Reading a nanobody interface with a DUF4240 protein

The target is a DUF4240 domain-containing protein from Enterobacterales, and the binder is a nanobody of 115 residues.

Target sequence: MIKNNQLKDGLVFVNEENPSESVMVNFFTWVNLIKGVMVFYGKKTEEEAQTIISNAPLLSIPPKNYFEACLLGHEDEYYWAMVMSHGDRYFEKGFSYTAPDDYFEWESKYIKDHNLEKNTLIFND

Starting nanobody: QLQLVESGGGLVQAGGSMRLSCAASRNIRTARVGWHRQAPGKQRELVAKIFAAVPWYADSVKGRFTISRDNTKNTVYLQMNSLKVEDTAVYYCAARESKSPVTYWGQGTQVTVSS

A model of the two together, with the target as the first chain:
């Protein structure tokens, strides 16, 4: 309940070590993209994907500062979804190691169909 | 499309330091940039990578190597300290931009650490 109210887009964090730098995190979009990947590419049901997300602090608790925000972008959404769904060695279970060739076409359609933000992390410097 | 040029390699004595540079042909501030190395007879391995302000290091180099970036010069650096003979390799810069499946590679720069 409270977790759903905490998932927002447009979260802005300033780099305290270089205040001319900031990042906007569309955290609701980021989490929902990862959920979509879990279902479509990770072969999870919607319910299974939601349970995984609810139990993962990275996916359920918004970043609190610039460093934590940047951690979300250290790997792509496909990687996060696959590791969270199937573990570090998901590629040994018949899943593609990297995002499949059709991934970005799928992602663009998913964003449009679910009225999500176009970008997940937006840097201003 | 994106071109990467490594420089700064050469011969150095064990215990010494060296700084590698990876100059990009355009803005890479949202790219994931990594340094890989390949020693003779071994597979290429990732030693460090950086996204925005967040670095990552392989255990074999942690505490000795520092990756950094200068977005005004579109350049990523690898500062290598306390070099060991085992660090001898060709070092490659690699970058993958956000929302792209493509990894771009430089041509590599030789680092040779003599005892």

The target's site spans helical residues, including Y66, F67, C70, G73, H74 and F104, and a strand carrying F123. Acidic residues such as E75, D76, E77, E107 and D125 belong to the same site. Numbering runs sequentially along each chain and follows no antibody scheme.

All structures and changes in binding here are computed predictions, and none has been checked by experiment. Each design is made from the template, meaning the best design so far, which at first is the starting nanobody. Substitutions are always in the binder.

Problem. In CDR2, F51 lies against target C70, G73, H74, L121 and F123. What does F51→N do?

Solution. Predicted binding is greatly reduced, and the nanobody can no longer be placed reliably. A small polar amide probably cannot replace an aromatic ring on this largely nonpolar surface.

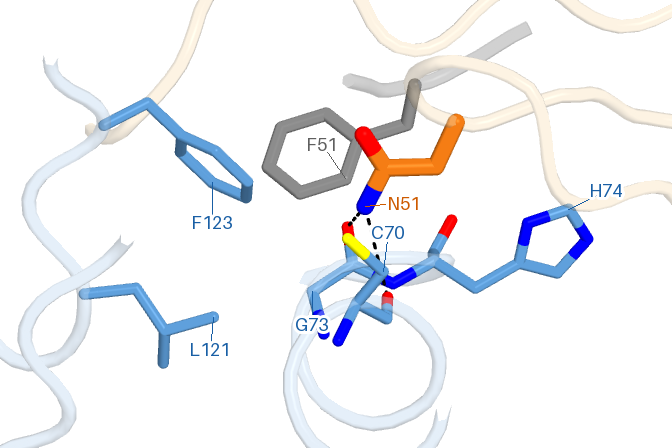
F51→N beside target C70, G73, H74, L121 and F123, with the old side chain gray, the new one orange and target residues blue. Each close-up shows one of several predicted models, with close polar atoms joined by dashes; the text follows the consensus of the predictions, so the two can differ.

Problem. R29 in CDR1 rests against target D125 and forms a salt bridge with it. How does R29→K compare?

Solution. Predicted binding is essentially unchanged, so R29 stays. Lysine keeps the salt bridge, touches target F123 and hydrogen bonds to the backbone of N124. Either positive side chain seems to serve.

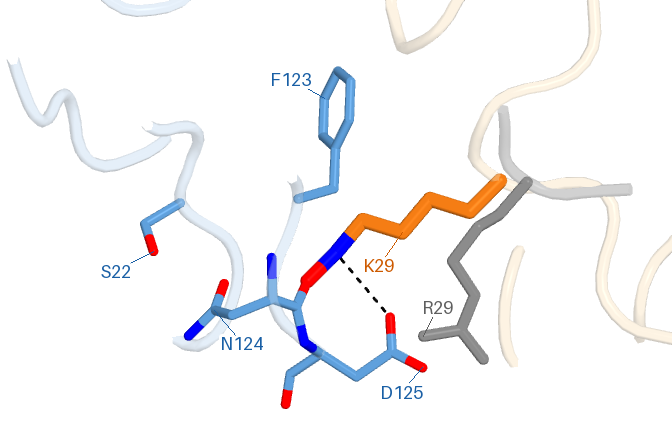
R29→K with target S22, F123, N124 and D125.

Problem. K99 in CDR3 pairs with target E77 and E107 and leans on F104. What follows from K99→E?

Solution. The design scores below the template, with no dependable binding geometry. The likely cause is a negative charge facing the target's glutamates.

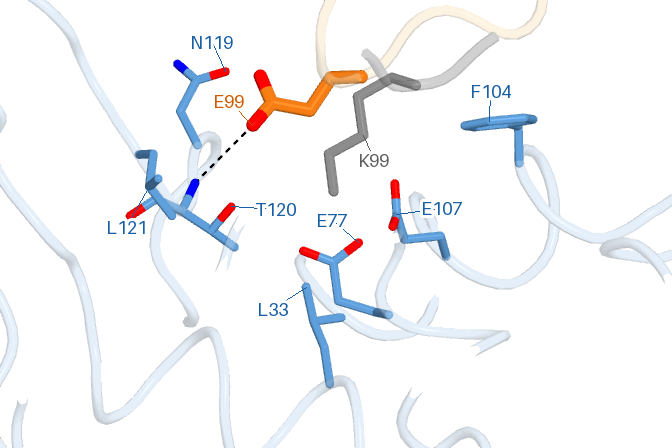
K99→E among target residues including E77, F104 and E107.

Problem. A52 in CDR2 touches target C70 and F123, while R96 in CDR3 forms a salt bridge with target D76. What if A52→R and R96→T come together?

Solution. Predicted binding is improved, and both enter the template. R52 keeps alanine's contacts and adds a salt bridge to target D125, while T96 has no lasting contact. Binder R29 loses its packing with target D125, F51 its contact with target L121, and K99 its bridge to target E77. The new charge pair may outweigh these losses, but this design cannot separate the two substitutions.

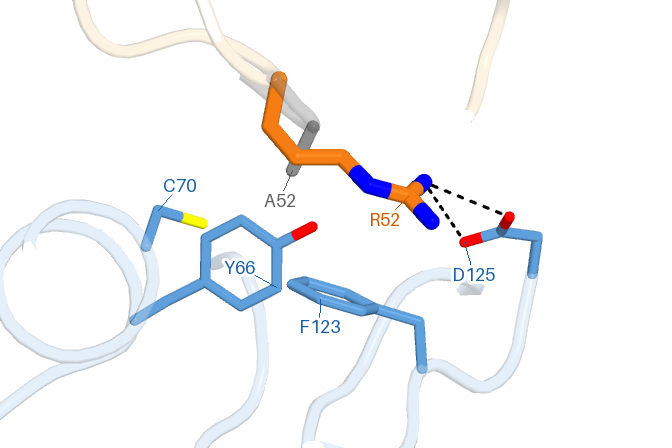
A52→R with target Y66, C70, F123 and D125.

Problem. K49 in CDR2 lies along target H74 and forms a salt bridge with E75. How does K49→N fare?

Solution. Predicted binding is reduced. N49 still meets H74 but offers E75 only a hydrogen bond. Binder W56 gains contact with H74, while binder R32 loses its hydrogen bond to the E75 backbone. The missing positive charge probably matters.

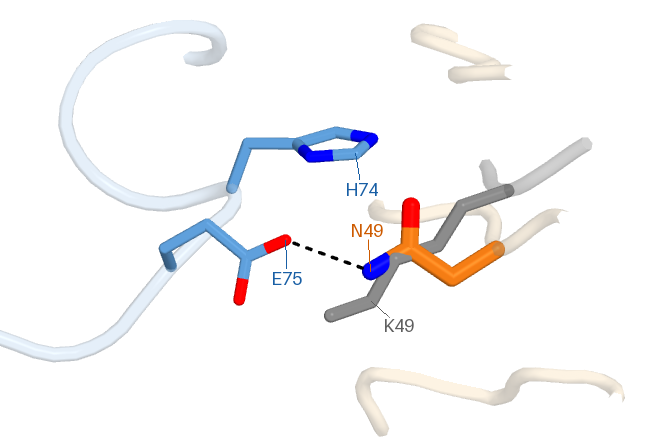
K49→N with target H74 and E75.

Problem. The template retains K49 against target H74 and E75, and W56 in CDR2 just grazes H74. What comes of K49→Y with W56→H?

Solution. This design falls far below the template, and its placement is uncertain. Losing the salt bridge plausibly contributes, though either substitution could add further costs.

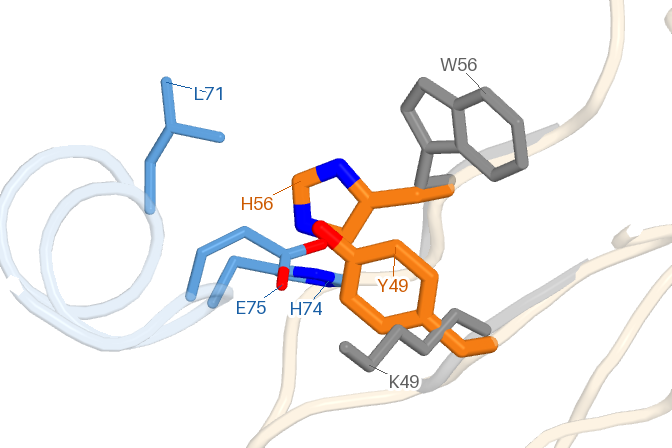
K49→Y and W56→H, laid onto the earlier design's pose, with target L71, H74 and E75.

Problem. S100 in CDR3 only brushes target F104. What is the effect of S100→I?

Solution. The design scores about level with the template, which keeps serine. Isoleucine also only skims F104, so its extra nonpolar surface apparently goes unused.

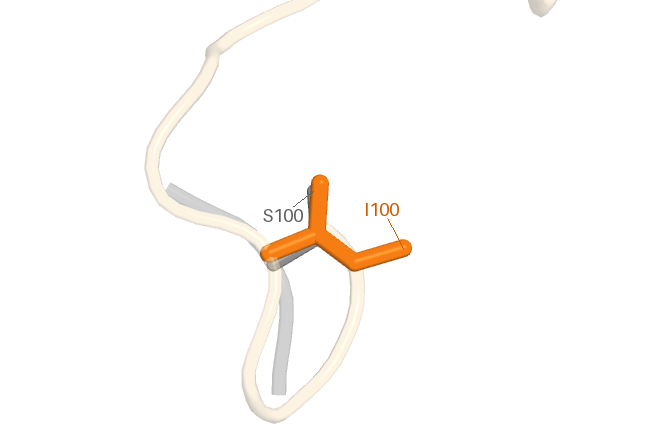
S100→I, with no target residue close enough to be drawn.

Problem. P55 in CDR2 makes glancing contact with target F67 and H74. What happens with P55→Y?

Solution. Predicted binding is reduced. Tyrosine finds no stable partner, and target H74 loses both its packing with binder K49 and its hydrogen bond with the backbone of binder V54. Proline may hold the loop in a shape that positions its neighbors.

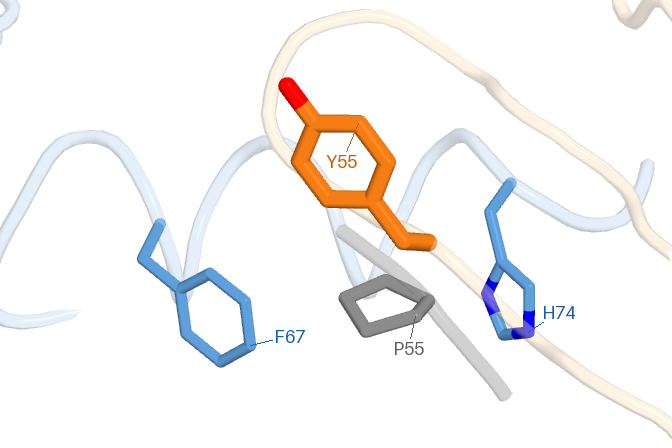
P55→Y with target F67 and H74.

Problem. Binder F51 covers target C70, G73, H74 and F123, while binder K99 touches target F104 and pairs with E107. Where do F51→W and K99→R leave the design?

Solution. It scores far below the template, and no trustworthy complex emerges. Each substitution preserves chemical class, so size or shape may be the trouble, but neither can be blamed alone.

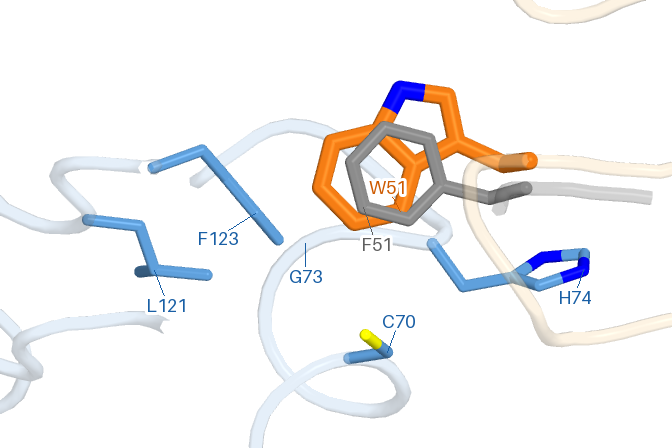
F51→W with target C70, G73, H74, L121 and F123.

Problem. I50 in CDR2 scarcely reaches target H74, while its neighbor F51 sits on the patch around target C70 and F123. What about I50→H with F51→K?

Solution. Predicted binding is sharply reduced, leaving the nanobody without a well-defined position. This fits a need for phenylalanine at 51, although histidine at 50 may also contribute.

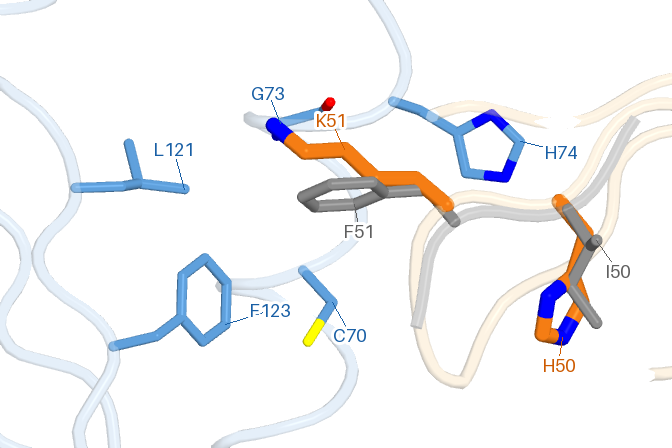
I50→H and F51→K, laid onto the earlier design's pose, with target C70, G73, H74, L121 and F123.

Problem. Binder W56 has only marginal contact with target H74. What does W56→F bring?

Solution. Predicted binding is about unchanged, and tryptophan stays. The smaller ring meets H74 just as lightly, suggesting that either aromatic fits here.

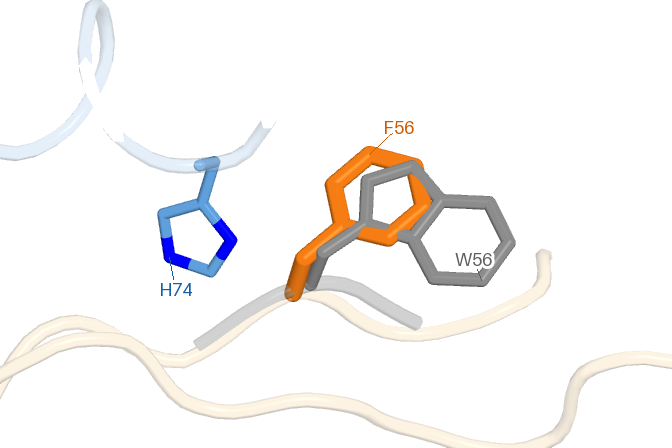
W56→F with target H74.

Problem. A53 in CDR2 is just within reach of target F67. How does A53→V compare with the template?

Solution. Predicted binding is greatly improved, and this design becomes the template. Valine nestles against target Y66, F67 and C70. Binder R29 regains its packing with target D125, and binder W56 settles against target H74. The branched side chain probably fills a hydrophobic space that alanine leaves open.

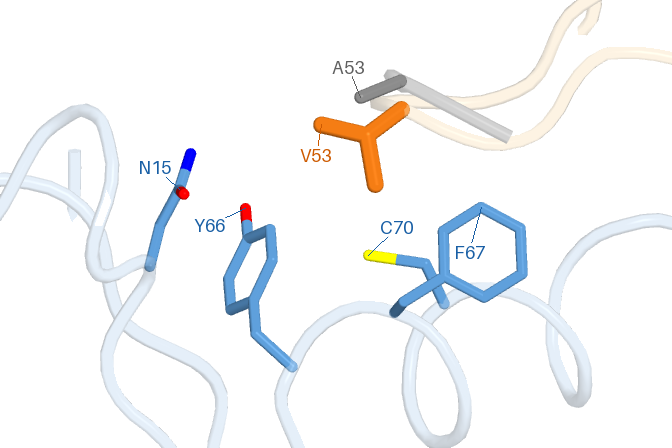
A53→V with target N15, Y66, F67 and C70.

Problem. S98 in CDR3 makes no consistent contact with the target. What does S98→L do?

Solution. The design scores above the template and replaces it. Leucine reaches target F123, which binder T30 now touches too, and binder K99 gains packing with target E107. Burying more of the F123 ring is the likely benefit.

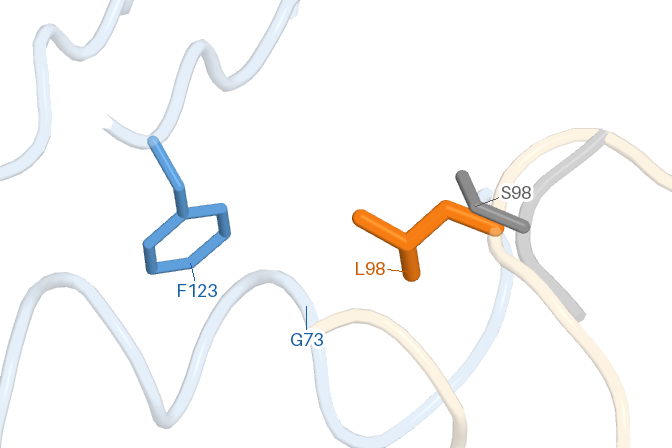
S98→L with target G73 and F123.

Problem. Binder I50 grazes target H74, and binder V53 sits against target Y66, F67 and C70. What follows from I50→Q with V53→N?

Solution. Predicted binding is greatly reduced. Q50 still grazes H74, but N53 keeps only Y66. Binder T30 and L98 lose target F123, and W56 loses its packing with target H74. A polar amide probably suits the hydrophobic patch poorly, though the change at 50 may share responsibility.

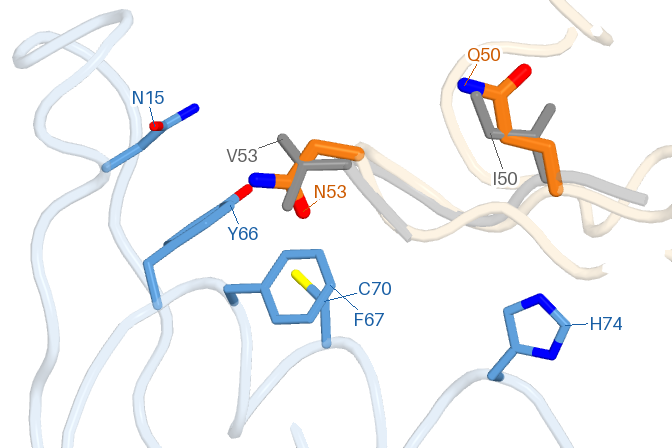
I50→Q and V53→N with target N15, Y66, F67, C70 and H74.

Problem. Binder R52 contacts target C70 and F123 and forms a salt bridge with D125. What happens with R52→A, which restores the starting residue?

Solution. The design scores below the template, so arginine stays. Alanine keeps C70 and F123 but cannot bridge to D125, and binder L98 loses F123. Binder R29 takes up a bridge to D125 and F51 regains target L121, apparently without making up the difference. This single substitution suggests that R52 helps in its own right.

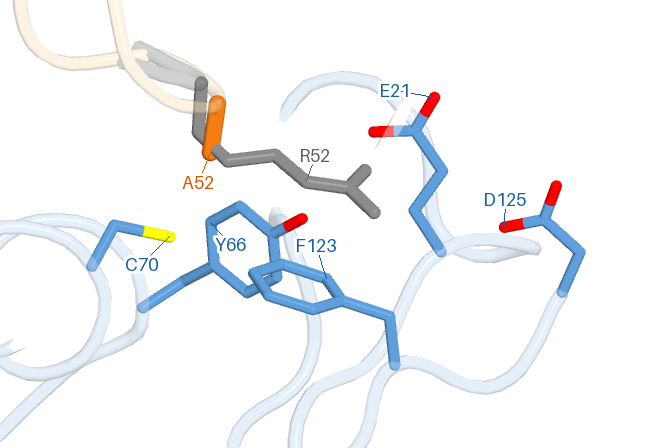
R52→A with target E21, Y66, C70, F123 and D125.

Problem. Binder K49 engages target H74 and E75, while P101 in CDR3 rests on target F104. How do K49→A and P101→L fare together?

Solution. They put the design far below the template, with no reliable arrangement of the two proteins. Removing the E75 salt bridge is again a plausible cost, but the effect of replacing proline cannot be separated from it.

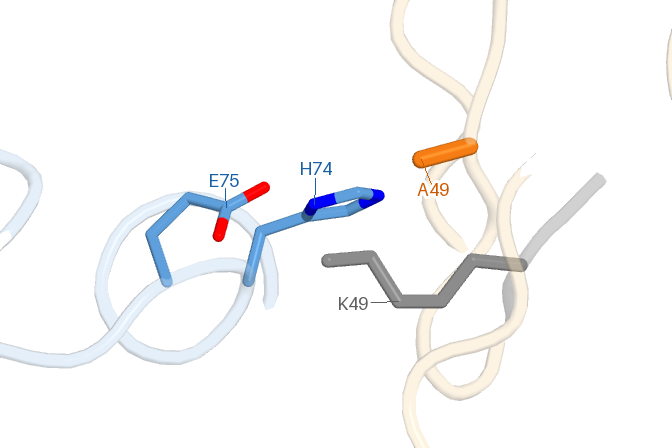
K49→A with target H74 and E75.

The best design carries A52→R, A53→V, R96→T and S98→L. Its predicted binding is greatly improved over the start, and its interface is modelled with confidence.

Final nanobody: QLQLVESGGGLVQAGGSMRLSCAASRNIRTARVGWHRQAPGKQRELVAKIFRVVPWYADSVKGRFTISRDNTKNTVYLQMNSLKVEDTAVYYCAATELKSPVTYWGQGTQVTVSS

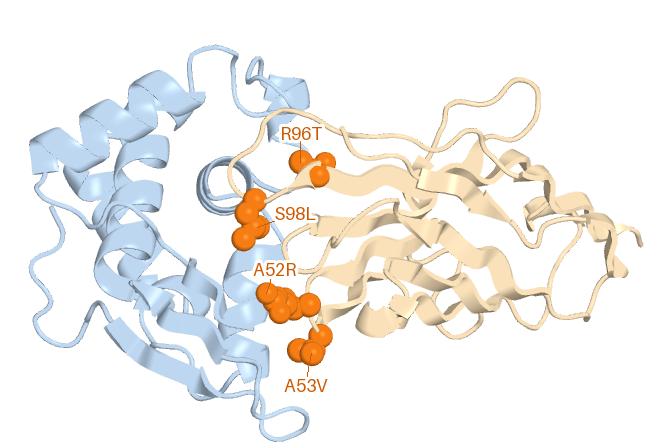
The whole final complex, with the target pale blue, the binder pale orange and side chains that differ from the start as orange spheres.

What does this target want from a binder? The predictions favor a close-fitting hydrophobic center in CDR2: phenylalanine at 51 over target C70, G73, H74 and F123, valine at 53 against target Y66, F67 and C70, and V54 beside them. They also favor leucine at binder 98, reaching target F123.

Around that center, they favor positive side chains facing the target's acids: K49 with E75, R52 with D125, and K99 with E77 and E107. Binder R32 hydrogen bonds to the target backbone from G73 to E75, although it, like V54, is never varied. The single substitutions at binder 29, 56 and 100 make little predicted difference. The predictions argue against polar residues in the hydrophobic center, removing or reversing the charges at 49, 52 and 99, and trading P55 for a bulky ring.